# A nanobody against an Immunity protein 35 domain from Chitinophaga

A glutamate stood out on a helix near the target's N-terminus, its charge set right beside a patch of hydrophobic side chains. The target was an Immunity protein 35 domain-containing protein from Chitinophaga, possibly just one domain of it, and the binder was a 124-residue nanobody. Every structure and every effect on binding described here came from a computational prediction, and none was measured.

Target sequence: MVTYQEALGIIKKYLNIDQDASFFIMEDKTVEFEYGWVFFYQTTDYIEINGVKVGLGGNAPYIVDKRDGSVHVTGTAYPHQKYINDYIEKVKHLGE

Starting nanobody: QVQLVESGGGLVQAGDSLRLACAASGITDSIRIMGWFRQAPGKEREYIARIFVSVDVAYYADSVKGRYTISRDNAKNTAYLQMNSLKPEDTANYYCAARVGLSGLGDGEEYDYWGQGTQVTVSS

Backbone model:
């Protein structure tokens, strides 16, 4: 199985974080589930509008599957648990 | 199916460098992880290093960190293990392994295909 540290390194490289520090991984928000992790990210810089910090919107979190290290984008239209459940349904039959 | 063939082993002296190659053939588009392992006589197989194909990110066991480098040539479907500052303790049979995606999911095995090995002998 892929380790958490390997999965973290995979997603950092996928998002090009080491060369472009525009984003960071919100490690305290990482959700572990049966087939891997959901990684959340945010911009390192915010735009201020009328004294309010506004970060980048539409930051779909990413799944890293711990069986093969593959990266899967989720979405922002639903709570993260729905995307996890949808992913589980998609991949659970692949070992049958 | 995937076949893995290791090459580049041999007899070297302590302090020397050696580069191993693992050539993959068959349905190589399915490969997600390539790894290197070794087994000395009377010992269990030891993980050395692996590379995640989609992002070319490499990881190493502590025993070889700083001395070994794993890399990959996508055009040749080949992973390499550059071994520097070799010690007699590095003497072992070296194996390449591959993890495939999708079709290998859920089978419980960490690696789906293994090579036959290449011997590295480091004399003092």
């Amino acid at each position: 199985m892929v380790t958490y540290q390997e999965a973290l390194g995979i997603i950092k490289k996928y998002l090009n974080i080491d060369q472009d520090a525009s984003f960071f991984i919100m490690e305290d928000k990482t959700v572990e589930f049966e087939y891997g992790w959901v990684f959340f990210y945010q911009t390192t810089d915010y735009i201020e509008i009328n004294g309010v910090k506004v970060g980048l919107g539409g930051n779909a979190p990413y799944i890293v599957d711990k069986r093969d290290g593959s990266v899967h984008v989720t979405g922002t239209a639903y709570p993260h648990q729905k995307y996890i459940n949808d992913y589980i349904e998609k991949v659970k039959h692949l070992g049958e | 199916q995937v076949q893995l063939v290791e090459s580049g082993g041999g007899l070297v002296q302590a302090g020397d460098s050696l580069r191993l190659a693992c050539a993959a053939s068959g349905i190589t588009d399915s490969i997600r992880i390539m790894g290197w392992f070794r087994q000395a006589p009377g010992k269990e197989r030891e993980y050395i290093a692996r590379i995640f194909v989609s992002v070319d990110v490499a990881y190493y066991a502590d025993s070889v960190k700083g001395r070994y480098t794993i890399s990959r040539d996508n055009a040749k479907n080949t992973a390499y293990l550059q071994m520097n500052s070799l010690k007699p303790e590095d003497t072992a049979n070296y194996y390449c392994a591959a993890r495939v995606g999708l079709s290998g999911l859920g089978d419980g095995e960490e690696y789906d295909y293994w090579g036959q090995g290449t011997q590295v002998t480091v004399s003092s």

Residues are numbered sequentially along each chain, without an antibody numbering scheme. The glutamate was the target's E6. In the starting model, the nanobody's CDR2 lay along its helix, CDR1 rested on the target's D68, and CDR3 reached the target's M1, R67 and L94. A script chose the substitutions, all in the nanobody, and made each candidate from the best design so far, called the parent.

## The helix face and the N-terminus

The first candidate combined R50H, F52Y and V55T in CDR2. R50 had formed a salt bridge with the target's E6 and a hydrogen bond to its M1 backbone. F52 had packed against the target's V2, E6 and I10, and V55 against I10, K13 and Y14. Benchmarked against the parent, the variant ranked far lower for predicted binding and had no reliable pose. Shortening the arginine and adding hydroxyls to a hydrophobic patch could each have hurt, but their effects could not be separated.

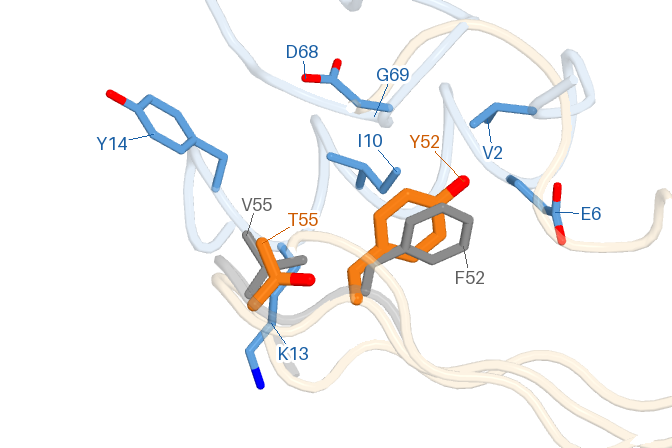
V55T and F52Y overlaid on the parent's pose near the target's V2, E6, I10, K13 and Y14, with old side chains gray, new ones orange and target residues blue. Dashes in these pictures mark polar contacts in a single prediction; the text counts only contacts that most of the models share.

E110M replaced a CDR3 glutamate that had hydrogen-bonded to the backbone of the target's M1. Predicted binding suffered badly. The methionine packed on M1 and the binder's L102 gained a contact with the target's D65, but the glutamate's hydrogen bond was gone, as was R50's bond to M1. Hydrophobic contact was apparently a poor exchange for polar anchoring of the N-terminus.

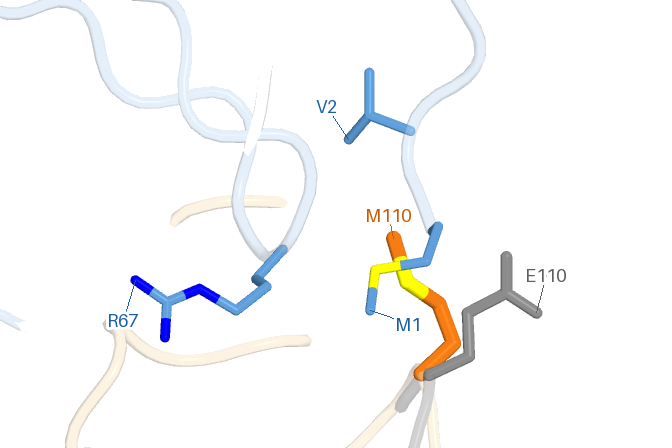
E110M beside the target's M1, V2 and R67.

Next came V55I, Y59R and G106L. V55 had sat on the target's I10, K13 and Y14, Y59 had packed on E6 and hydrogen-bonded to the Q5 and E6 backbone, and G106 had grazed G95. Together the changes sharply decreased predicted affinity, and the model could not place the binder with confidence. An arginine near E6 might look attractive, but any benefit was hidden in this combination.

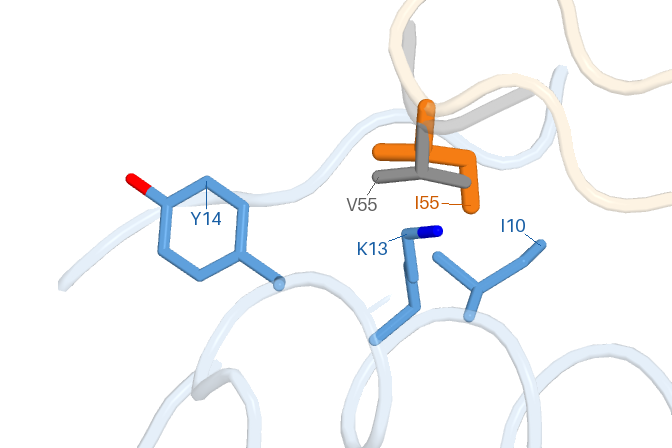
V55I overlaid on the parent's pose, with the target's I10, K13 and Y14.

F52S, V57I and L105F altered the ring lying on the target's V2, E6 and I10, a valine touching K13, and a leucine brushing G95. This variant was predicted to bind much worse, with no dependable pose. Serine could not cover the surface that phenylalanine had, which made it a plausible culprit, though it was not tested alone.

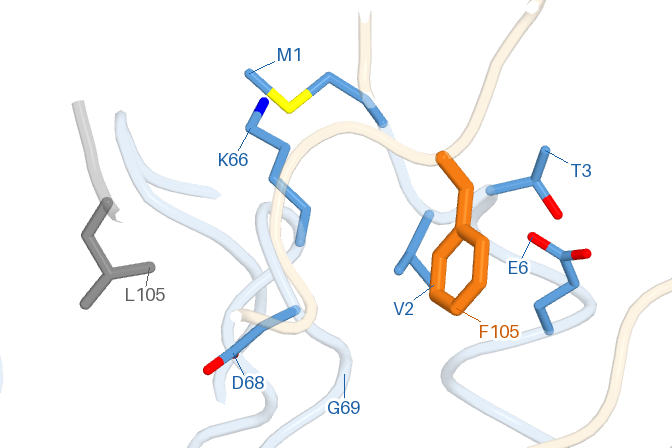
L105F overlaid on the parent's pose, near the target's M1, V2, T3, E6 and D68.

## The R67 backbone and the patch around I10

R99Y changed a CDR3 arginine that had donated a hydrogen bond to the backbone of the target's R67. The modelled hold on the target became far looser, and no clear pose emerged. A rigid, neutral tyrosine probably could not reproduce that bond, and it also removed a positive charge near the target's D68.

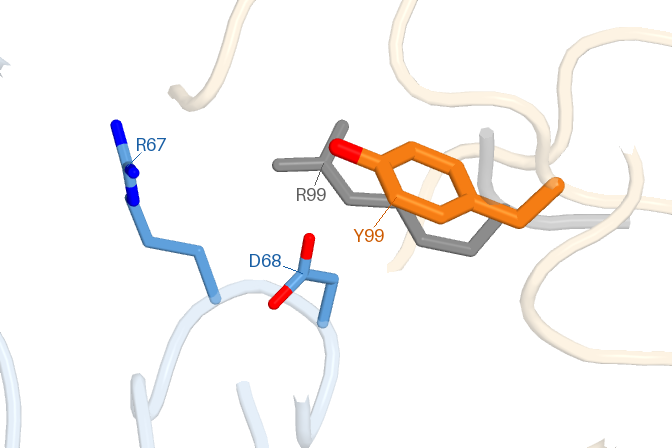
R99Y with the target's R67 and D68.

F52K changed only the ring that had rested on the target's V2, E6 and I10. The predicted result was a large decrease in binding, without a trustworthy pose. Although lysine could in principle pair with E6, the position also faced two hydrophobic side chains, where a charge would be costly to bury and a flat ring probably fitted better.

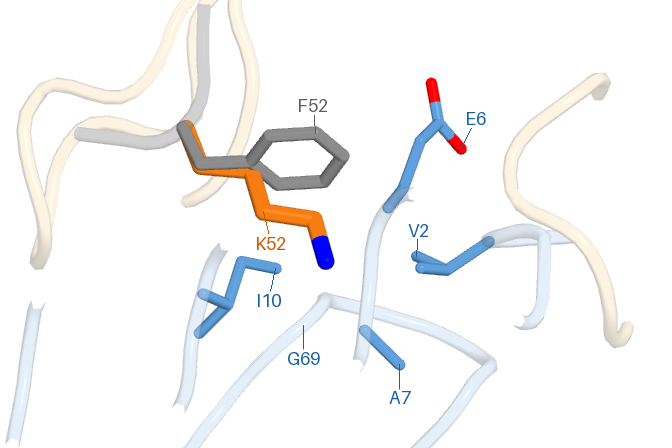
F52K overlaid on the parent's pose, among the target's V2, E6, A7, I10 and G69.

V55F put a ring in place of the valine nestled against the target's I10, K13 and Y14. The candidate ranked far below the parent for predicted binding, and its placement was uncertain. Since both residues are hydrophobic, the likely problem was size or shape in a space that valine already filled.

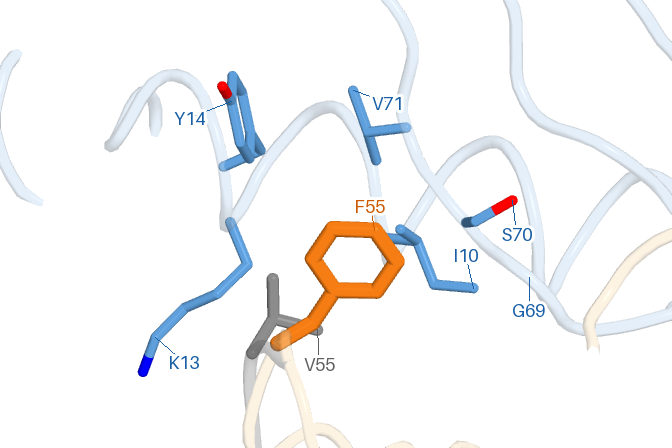
V55F overlaid on the parent's pose, beside the target's I10, K13, Y14 and V71.

## The CDR3 edge

V100D, L105G and G106D all fell at the margin, where V100 had only skimmed the target's D68, and L105 and G106 its G95. Predicted binding deteriorated greatly, and the binder found no settled position. Such light contacts did not explain the loss, although an aspartate near D68 could have been repelled, and moving a glycine could have reshaped the loop.

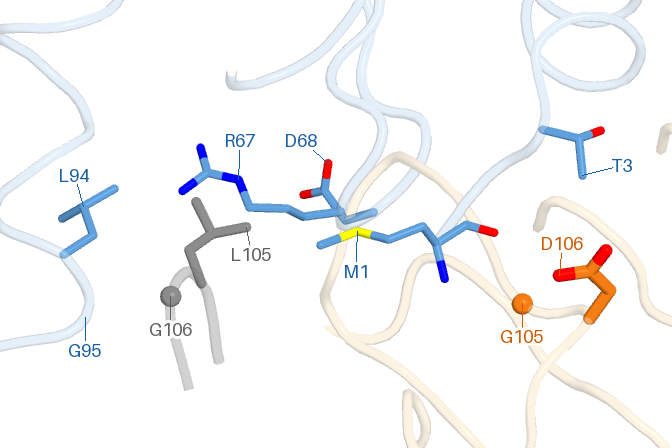
L105G and G106D overlaid on the parent's pose, near the target's R67, D68, L94 and G95.

Another candidate joined V55S with L102I and L105F. V55 had packed on the target's I10, K13 and Y14, L102 on L94, and L105 had just reached G95. Computed affinity fell steeply, leaving no reliable pose. Serine would have given up hydrophobic contact with the helix, but either CDR3 substitution might also have contributed.

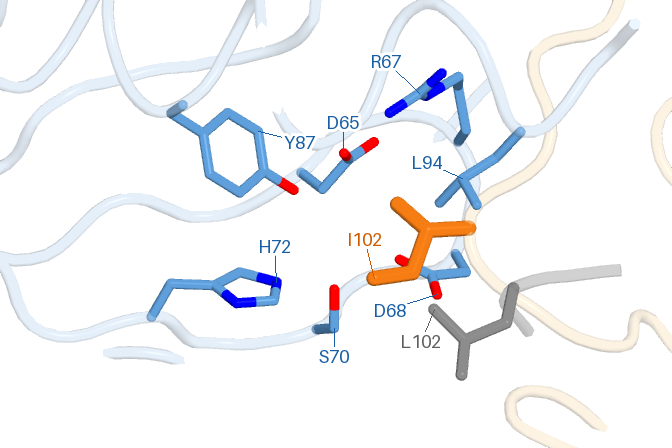
L102I overlaid on the parent's pose, with the target's R67, D68, Y87 and L94.

## CDR2 along the helix

Y59D replaced the tyrosine that had packed on the target's E6 and hydrogen-bonded to the Q5 and E6 backbone. The variant was expected to bind far worse and could not be docked convincingly. The simplest reading was repulsion between the new carboxylate and that of E6.

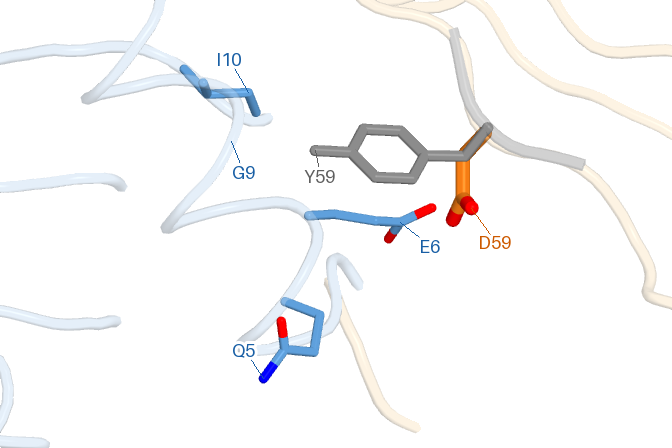
Y59D overlaid on the parent's pose, next to the target's Q5, E6, G9 and I10.

R50H and G106L returned, this time with V55R. The original residues had supplied, respectively, the links to the target's E6 and M1, a glancing contact with G95, and packing on I10, K13 and Y14. The predicted grip was much weaker, with no well-defined pose. Histidine would hardly sustain the salt bridge, and arginine at 55 would bring a like charge toward K13, but neither effect was isolated.

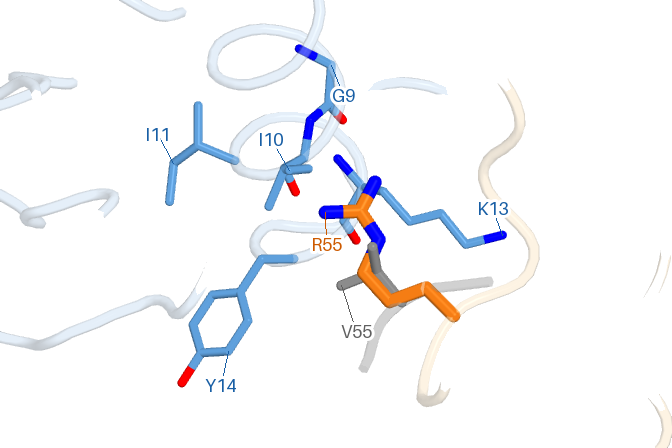
V55R overlaid on the parent's pose, with the target's G9, I10, K13 and Y14.

V57A, L105P and G106L trimmed the valine touching the target's K13 and changed both residues that brushed G95. The computed change in binding was a large decrease, and the pose was again unresolved. Lost packing on the helix was one possible cause; another was a CDR3 constrained by gaining a proline and losing a glycine.

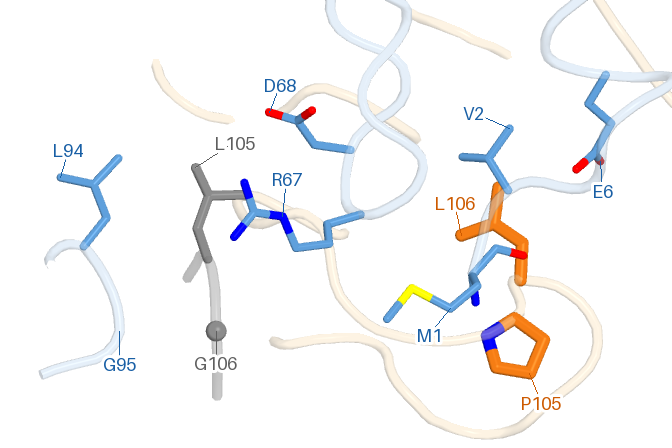
G106L and L105P overlaid on the parent's pose, near the target's M1, R67, D68, L94 and G95.

V57G, on its own, removed the side chain that had leaned on the target's K13. It ranked far beneath the parent for predicted binding and yielded no credible pose. Position 57 seemed to need some hydrophobic bulk, though glycine could also have made CDR2 too flexible.

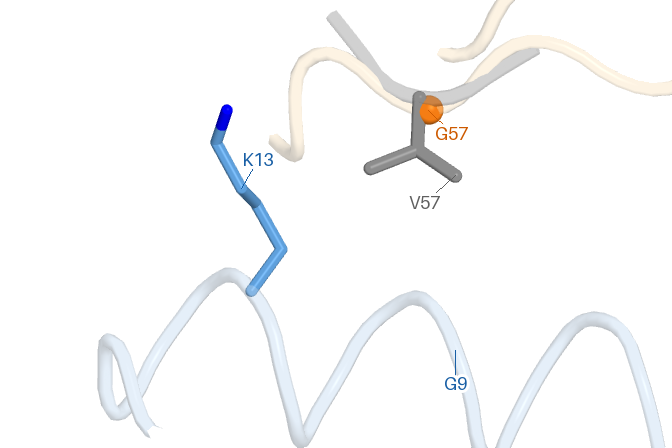
V57G overlaid on the parent's pose, beside the target's G9 and K13.

Y59S put a small alcohol in place of the tyrosine that had lain on the target's E6 and bonded to the Q5 and E6 backbone. Predicted binding improved, and this candidate became the parent. S59 hydrogen-bonded to E6 itself while still packing against it, and the binder's V57 gained a contact with the target's G9. The ring was therefore dispensable, and the shorter side chain may have let CDR2 settle closer to the helix. Serine and aspartate are similar in size, so their opposite outcomes suggested that a neutral donor suited E6 where a negative charge did not.

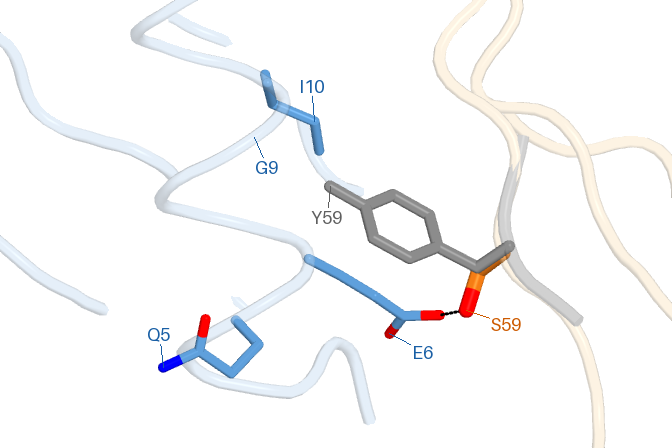
Y59S with the target's Q5, E6, G9 and I10.

## The D68 loop and neighboring surfaces

R32D, D107Q and E109M were made on the parent carrying S59. R32, in CDR1, had packed on the target's D68, while the two acidic CDR3 residues had no steady target contact. Predicted affinity dropped heavily, and no firm pose remained. Reversing the charge beside D68 was the obvious suspect, although the other substitutions could have disturbed CDR3 indirectly.

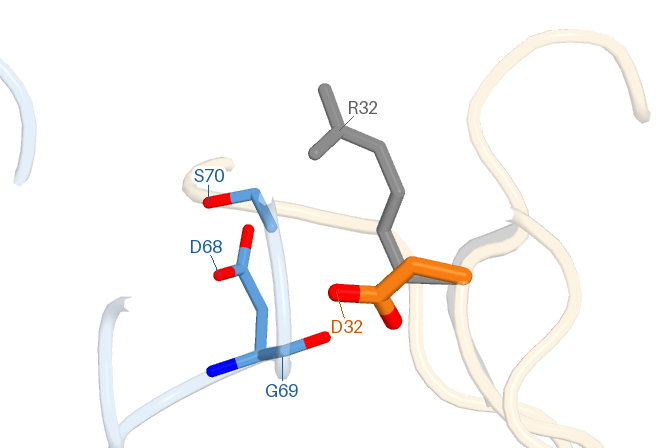
R32D overlaid on the parent's pose, with the target's D68, G69 and S70.

V57F, G101P and L102H were introduced together. In this parent, V57 had packed on the target's G9 and K13, G101 had grazed D68, and L102 had rested on R67 and D68. The variant was predicted to bind better, and all three substitutions were carried forward. F57 spread across the target's E6, G9 and I10, P101 lightly touched D68 and L94, and H102 made a backbone hydrogen bond to R67. The binder's F52 also reached the target's G69, and its D56 gained a backbone hydrogen bond to K13. Having no side chain, G9 plausibly left room for a ring to lie on the helix, while proline may have steadied CDR3. No single substitution could be given the credit.

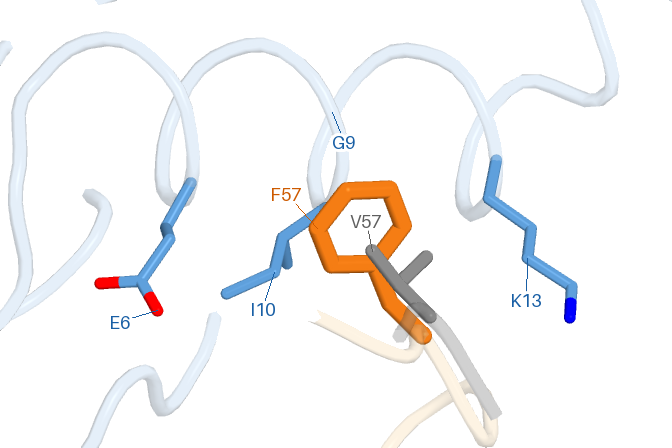
V57F with the target's E6, G9, I10 and K13.

L105D replaced a leucine that now packed on the target's Y35. The modelled hold was about as firm as the parent's, and the substitution was not kept. The aspartate lost that packing and sat near the like charge of the target's E34. The contacts did not explain this tolerance, though solvent exposure at the rim could have softened both costs.

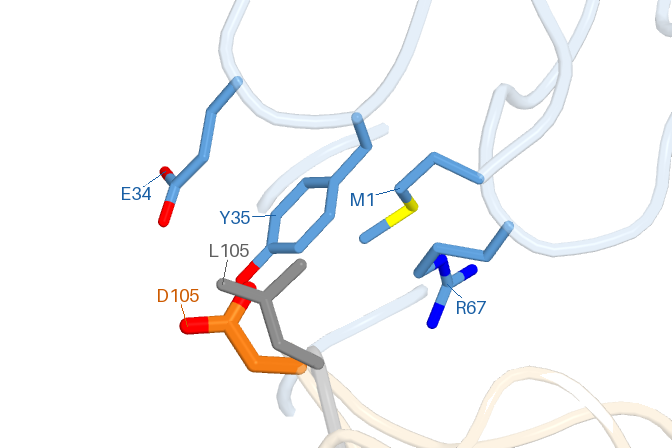
L105D near the target's M1, E34, Y35 and R67.

R32N, F52N and F57L changed the arginine on the target's D68, the ring on V2, E6, I10 and G69, and the ring on E6, G9 and I10. The prediction was a large decrease in binding, with no pose that could be trusted. Removing both rings probably stripped much of the packing from the helix, but the lost charge near D68 could also have mattered.

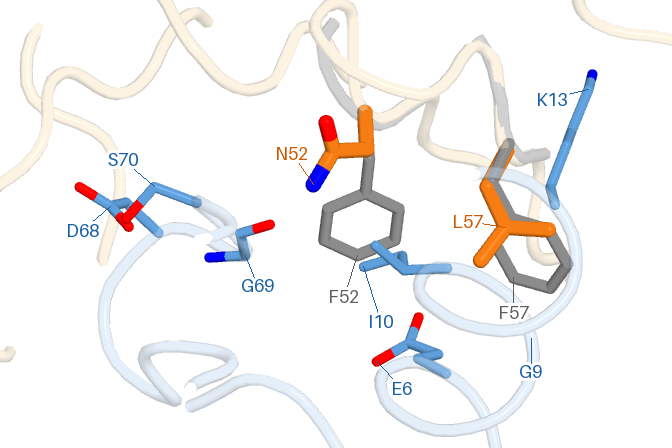
F57L and F52N overlaid on the parent's pose, with the target's E6, G9, I10, K13 and G69.

## The whole interface

The best design carried V57F, Y59S, G101P and L102H. It ranked far above the starting nanobody for predicted binding, and its interface was modelled with confidence.

Final nanobody: QVQLVESGGGLVQAGDSLRLACAASGITDSIRIMGWFRQAPGKEREYIARIFVSVDFASYADSVKGRYTISRDNAKNTAYLQMNSLKPEDTANYYCAARVPHSGLGDGEEYDYWGQGTQVTVSS

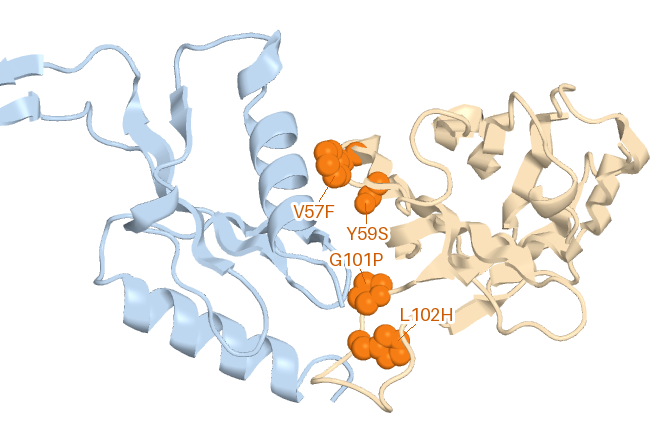
The final complex, with the target pale blue, the binder pale orange and the side chains that differ from the start as orange spheres.

On the target's helix, the predictions favored hydrophobic packing alongside polar partners for E6. The binder's F52 covered V2 and I10, a compact V55 fitted against I10, K13 and Y14, and F57 lay over G9, although its benefit was seen only in combination. R50 supplied the salt bridge to E6, and a small, neutral S59 added a hydrogen bond.

Around the helix, the predictions favored keeping hydrogen bonds to the target's backbone, from the binder's R50 and E110 to M1 and from R99 to R67. The binder's R32 and I33 rested on D68, and its H102 and G104 added backbone bonds to R67, with G104 also bonding to V91. Position 105 tolerated either leucine or aspartate.

The clearest things to avoid, each predicted to be very costly on its own, were lysine at 52, a bulky ring at 55, glycine at 57, an acid at 59, and trading the polar contacts of R99 or E110 for tyrosine or methionine, respectively. Acids facing the target's D68 also looked unfavorable, though they were tried only alongside other substitutions.